# Single-residue variants of a minibinder against a bacterial UPF0175 family protein

The target was a bacterial UPF0175 family protein, or possibly one domain of it.

Target sequence: MQIVVEVPEQYLLDDTPATFAQRLKLYAALLMFQSGEISAGAACELAGVDRFTFLAECQRRGIPVINYPPEELREEVESLRRQRSSG

Starting binder sequence: SPVFEKALKELRKAIAELEELADELTANFSEEEKAKVQIVYDATASQAEGYLRQVFNYYAGESPDETQLVLNLAVARFKEQAESELRKAAAELQ

All structures were predicted, and every binding outcome was computed from them rather than measured.

## A to V at position 43

For the variant with A to V at position 43, the predicted verdict was an improved binder. In the binder's second helix, A43 had rested against target Q59. Valine kept that contact and also reached target V65, suggesting that its extra methyl groups filled available space. Elsewhere, binder Q47 gained a hydrogen bond to target Q59, binder E62 a salt bridge to target R74, and binder L69 a contact with target V77. This variant became the parent, the design on which subsequent replacements were made and judged.

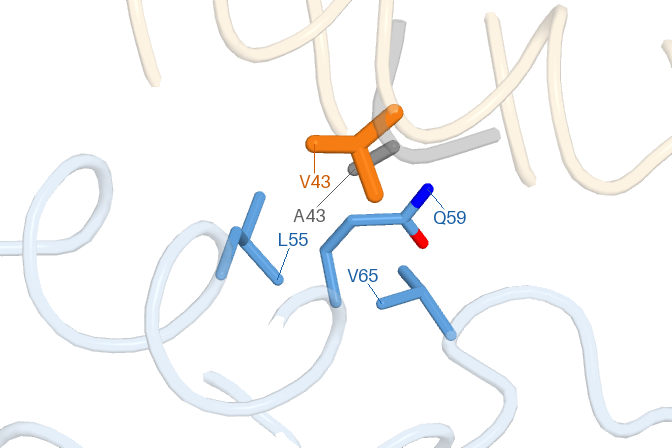
A to V at position 43, with the old side chain in gray, the new one in orange and target L55, Q59 and V65 in blue. Each close-up shows one of several predicted models, with close polar atoms joined by dashes; the text goes by what most predictions agree on, which may be fewer bonds.

## Y to W at position 51

Introducing Y to W at position 51 lowered the predicted affinity. Like tyrosine, tryptophan at this second-helix site lay against target I66 and Y68 and hydrogen-bonded to the Y68 backbone. However, binder T44 lost its contact with target I66, and the newly acquired bonds of binder Q47 and E62 disappeared. The larger ring may have shifted the surrounding interface. The parent was kept.

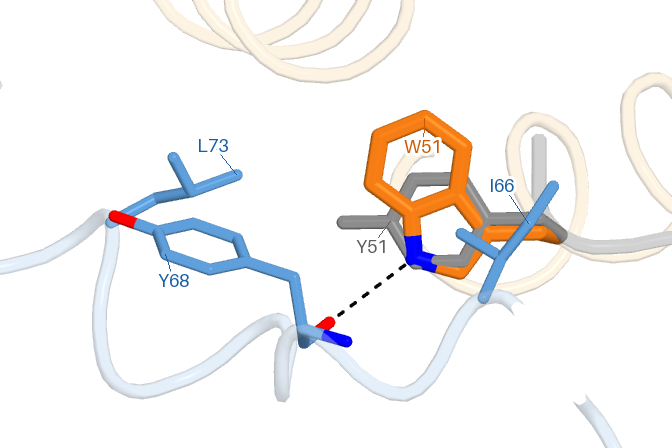
Y to W at position 51, with target I66, Y68 and L73.

## A to G at position 89

The computed binding outlook for A to G at position 89 was positive. In the binder's third helix, A89 had contacted target F52, whereas glycine only grazed target R51 and F52. Removing the methyl group may have eased crowding, although no new contact explained the gain. G89 was carried forward with V43.

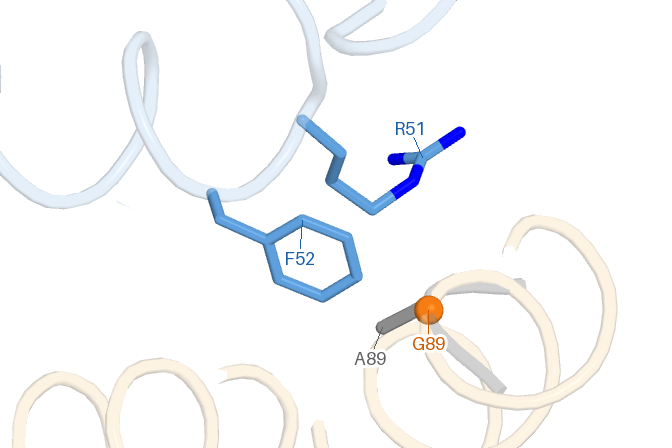
A to G at position 89, with target R51 and F52.

## Y to E at position 58

When Y to E at position 58 was tried, modelled binding held steady. The second-helix tyrosine had covered target P70 and E71, while glutamate reached only P70. Neighbouring binder Y59 lost its packing against target P70 and its hydrogen bonds to the target backbone, and binder Q81 gained a hydrogen bond to target N67. The ring appeared dispensable, but the replacement was not adopted.

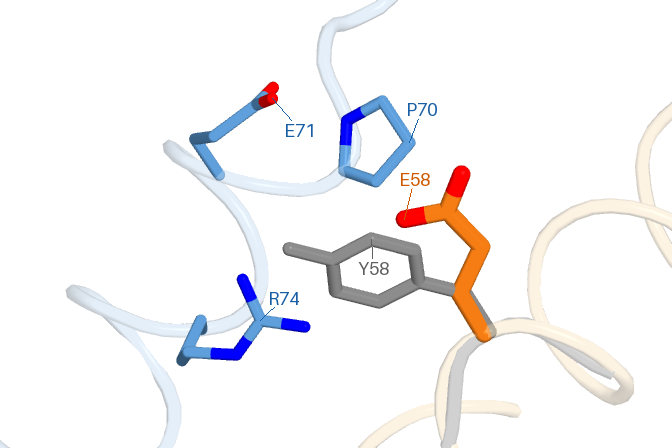
Y to E at position 58, with target P70, E71 and R74.

## Y to V at position 51

The variant with Y to V at position 51 was predicted to be an impaired binder. Valine still touched target Y68 but could not supply tyrosine's hydrogen bond to its backbone. New contacts from binder Q47, V55 and the A74 backbone did not compensate. Together with the tryptophan result, this suggested that the site favored both the size and the hydroxyl group of tyrosine, which was retained.

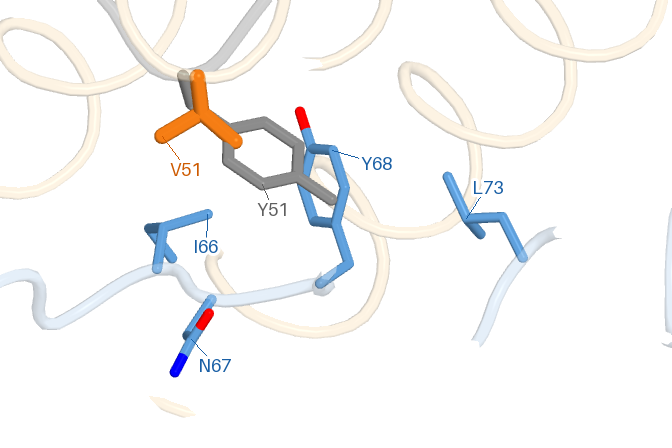
Y to V at position 51, with target I66, N67, Y68 and L73.

## E to H at position 62

Introducing E to H at position 62 left the predicted affinity about the same. From a binder loop, E62 had formed a salt bridge with target R74. Histidine found no stable partner, and the bridge between binder E66 and target R81 was also lost. These charge pairs apparently contributed little, as is common where water competes for them. The parent was unchanged.

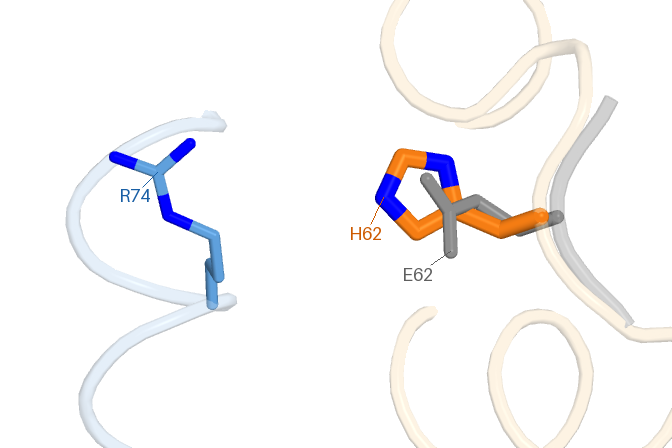
E to H at position 62, with target R74.

## E to L at position 92

For E to L at position 92, the predicted binding outlook was neutral. Near the end of the binder's third helix, E92 had both lain against target R51 and paired with its charge. Leucine preserved only the packing. Binder K88 stopped packing against target R51, though their like charges lay close, and binder I39 gained contact with target A56. The salt bridge thus seemed nonessential in this setting. The parent kept E92.

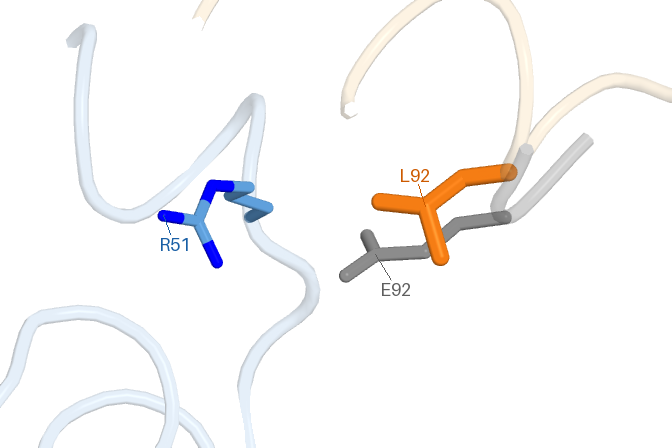
E to L at position 92, with target R51.

## K to Y at position 36

With K to Y at position 36, modelled binding dropped sharply. Both side chains at this second-helix position contacted target F52, lysine presumably through its hydrocarbon stem. Binder Q47, Y51 and Q81 even gained interactions with target V65 or I66, so the contacts did not explain the large loss. Placing one aromatic ring beside another was no guarantee of a better fit, and K36 stayed.

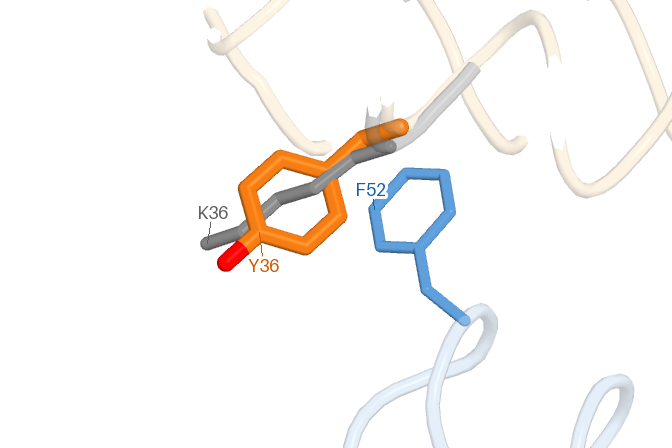
K to Y at position 36, with target F52.

## F to A at position 78

The computed verdict on F to A at position 78 was an improved binder. From the third helix, F78 had pressed against target I66, which alanine scarcely reached. Binder Q47 and Y51 now packed against I66 instead, and Q47 added a hydrogen bond to its backbone, although binder V43 lost contact with target V65. The bulky ring may have kept this target loop from settling against the binder's second helix. A78 joined V43 and G89 in the parent.

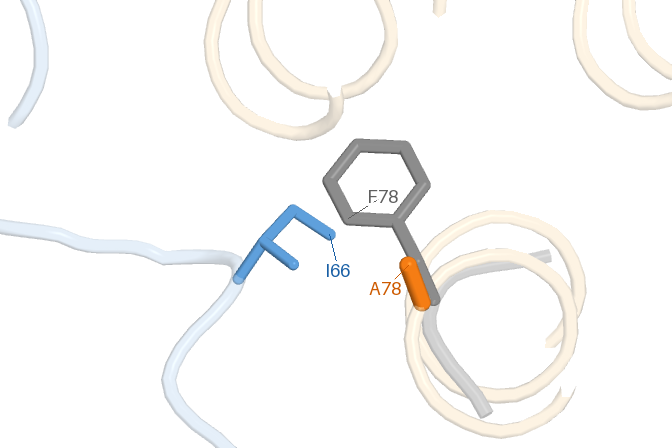
F to A at position 78, with target I66.

## E to K at position 92

Introducing E to K at position 92 reduced the expected affinity. Lysine lost both the salt bridge and the packing with target R51 and made no lasting contact of its own, while binder E85 gained contact with target V65. Because uncharged leucine had been tolerated, the likely cause was repulsion from R51 and the accompanying loss of packing. The replacement was discarded.

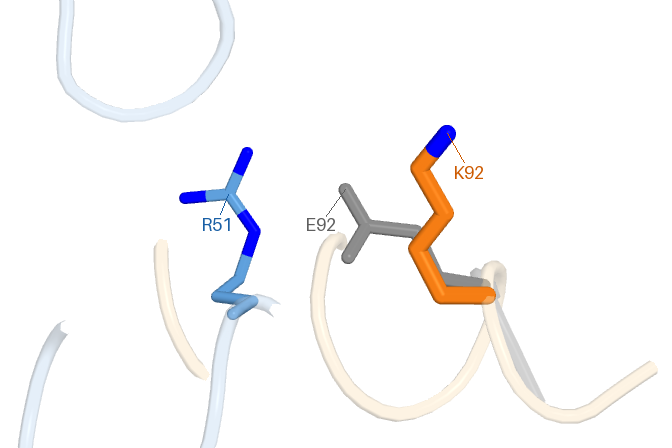
E to K at position 92, with target R51.

## R to M at position 77

The modelled binding outlook for R to M at position 77 was neutral. In the third helix, R77 had leaned on target Y68 and formed a salt bridge with target E76. Methionine kept only the Y68 contact, suggesting that a long, flexible side chain beside that ring sufficed without a charge. The parent retained R77.

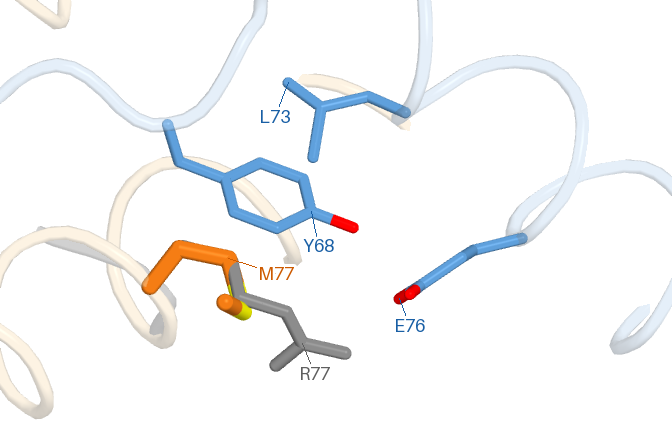
R to M at position 77, with target Y68, L73 and E76.

## Q to N at position 47

When Q to N at position 47 was tried, predicted binding stayed level. From the second helix, Q47 had hydrogen-bonded to target Q59 and to the backbone of target I63, V65 and I66. The shorter asparagine kept the bonds to Q59 and V65 and the packing along target P64 to I66, while binder V43 regained contact with target V65. An amide with part of the network therefore seemed adequate. Q47 remained in the parent.

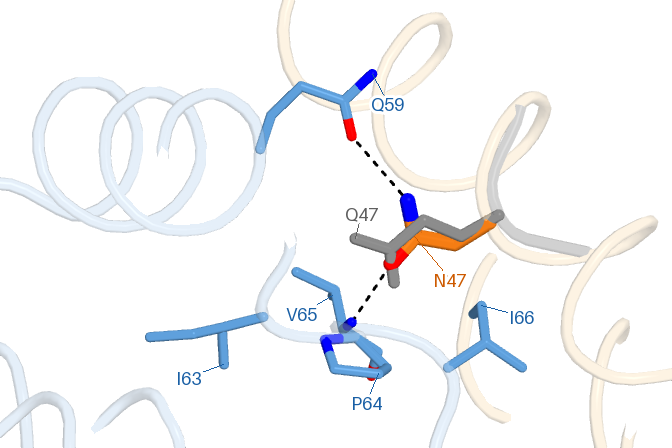
Q to N at position 47, with target Q59, I63, P64, V65 and I66.

## A to K at position 74

The variant with A to K at position 74 was predicted to be a severely impaired binder. In the third helix, A74 had only brushed target L73. Lysine extended to target Y68, and binder Y51 lost its packing against target I66 and Y68 along with its hydrogen bond to the Y68 backbone. The long side chain probably disrupted the seating of Y51, already seen to be sensitive to replacement. A74 was kept.

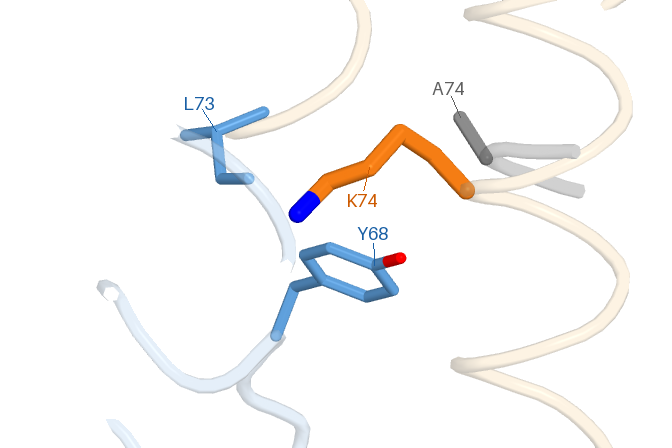
A to K at position 74, with target Y68 and L73 and the old binder superimposed on the new pose.

## S to D at position 46

Introducing S to D at position 46 maintained the predicted affinity. Serine and aspartate at this second-helix site each hydrogen-bonded to target Q59, whose neutral amide can partner either a hydroxyl or a carboxylate. Farther away, binder E66 came near the like charge of target E78 without evident net cost. The replacement was not carried forward.

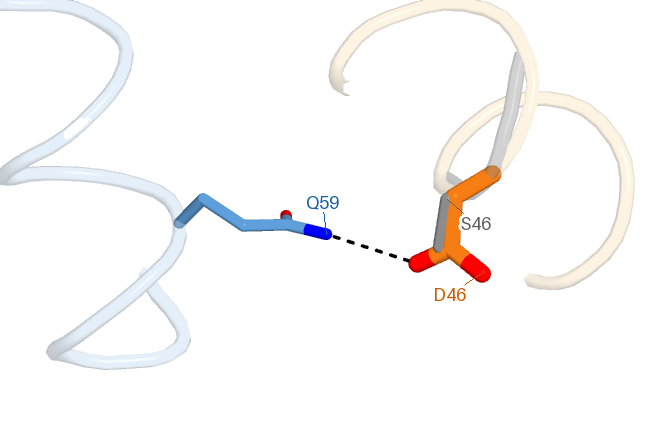
S to D at position 46, with target Q59.

## Y to K at position 59

For Y to K at position 59, the computed binding outlook was neutral. Late in the second helix, Y59 had contacted target P70 and R74 and hydrogen-bonded to their backbones. Lysine kept only the packing with R74 and brought a positive charge close to it, while binder E85 gained contact with target L55. As at positions 58 and 62, this part of the interface appeared permissive. The parent stood.

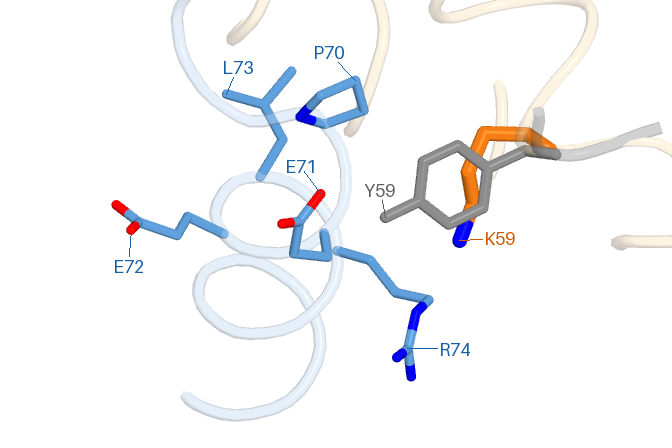
Y to K at position 59, with target P70 through R74.

## V to A at position 37

When V to A at position 37 was tried, modelled binding fell. Neither side chain at this second-helix position did more than skim target F52, and the only contact gained was between binder V43 and target L55. The contacts left the decline unexplained, though valine may have supported the local structure indirectly. V37 was retained.

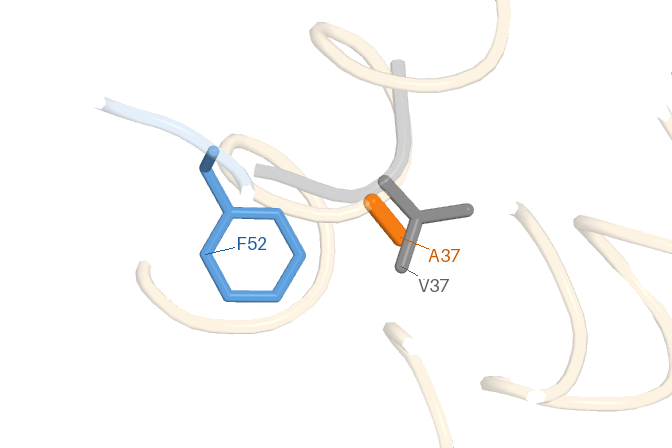
V to A at position 37, with target F52.

## S to T at position 46

The predicted verdict on S to T at position 46 was an equivalent binder. Despite also carrying a hydroxyl, threonine lost serine's hydrogen bond to target Q59 and made only marginal contact with it. Since aspartate had kept the bond with the same outcome, that bond probably mattered little. The parent kept S46.

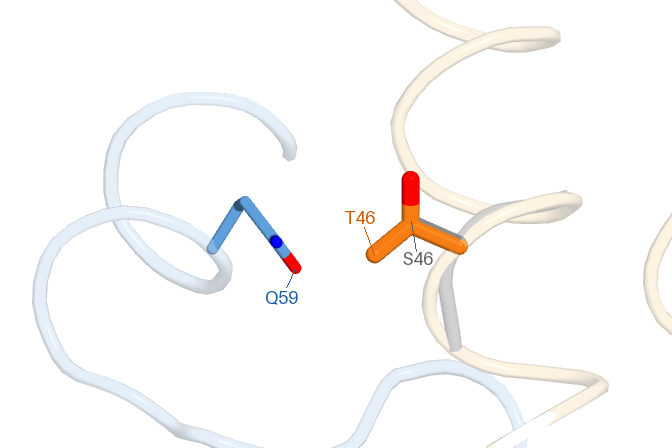
S to T at position 46, with target Q59.

## Y to V at position 58

Introducing Y to V at position 58 preserved the expected affinity. Valine hardly reached target P70 and gave up tyrosine's contact with target E71, and binder Y59 lost its hydrogen bond to the backbone of target R74. In agreement with the glutamate variant, extensive coverage of this patch seemed unnecessary. The replacement was not adopted.

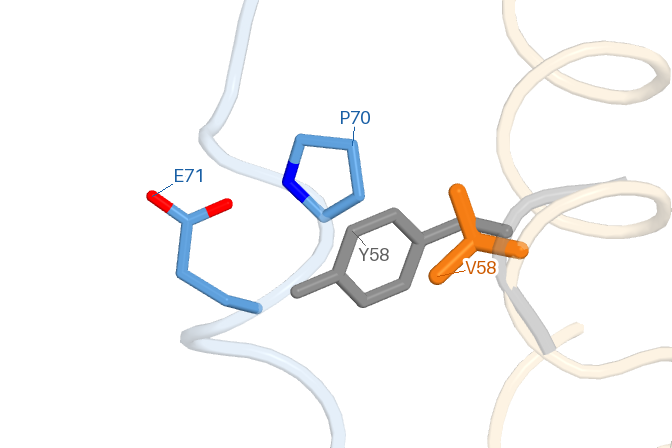
Y to V at position 58, with target P70 and E71.

## E to F at position 92

The predicted binding outlook for E to F at position 92 was negative. Phenylalanine lost glutamate's interactions with target R51 and lay against target D50 and F52 instead. Glutamate and leucine, which both packed against R51, had performed alike, whereas lysine and phenylalanine left it and fared worse. Contact with R51 thus appeared more important than either negative charge or hydrophobicity alone. E92 stayed.

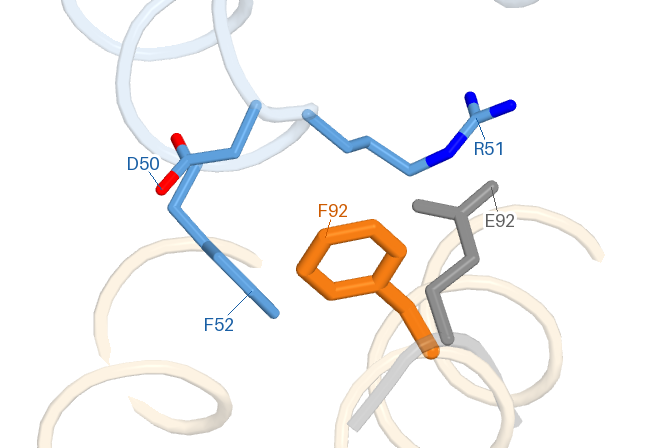
E to F at position 92, with target D50, R51 and F52.

## The design with V43, A78 and G89

The best design combined A to V at position 43, F to A at position 78 and A to G at position 89. Its predicted binding was far better than that of the starting design, and its interface was modelled with confidence.

Final binder sequence: SPVFEKALKELRKAIAELEELADELTANFSEEEKAKVQIVYDVTASQAEGYLRQVFNYYAGESPDETQLVLNLAVARAKEQAESELRKGAAELQ

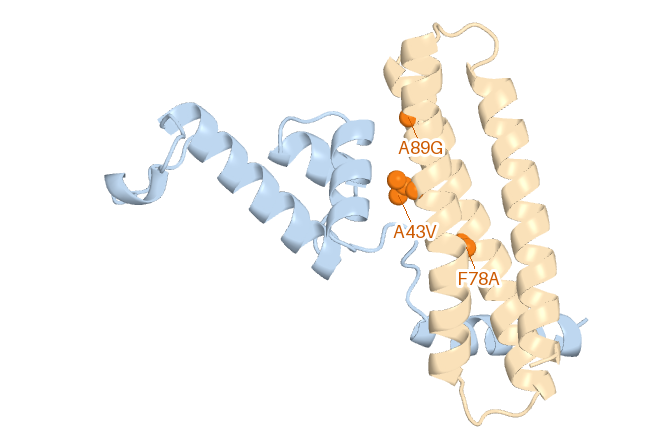
The whole final complex, with the target in pale blue, the binder in pale orange and the side chains that differ from the start as orange spheres.

## What the predictions favored

The predictions favored a binder whose second helix lay closely along the target loop from I63 to Y68. Binder Y51 appeared central, packing against target I66 and Y68 and bonding to the loop backbone, and neither tryptophan nor valine matched it. An amide at binder position 47, either glutamine or asparagine, engaged the same loop, and valine was preferred to alanine at position 43 beside target Q59. On the third helix, alanine was favored over lysine at position 74 and over phenylalanine at position 78, probably because it left room for this arrangement.

Around target R51 and F52, the predictions favored binder K36, V37 and G89, together with a side chain at position 92 that stayed against R51, such as glutamate or leucine. Replacements to avoid there were tyrosine at position 36 above all, alanine at 37, and lysine or phenylalanine at 92.

Binder positions 46, 58, 59, 62 and 77 tolerated the replacements tried, each made singly, even when hydrogen bonds or salt bridges were lost. Predicted affinity for this target seemed to depend less on those polar contacts than on an uncrowded fit around target I66 and Y68 and around target R51 and F52.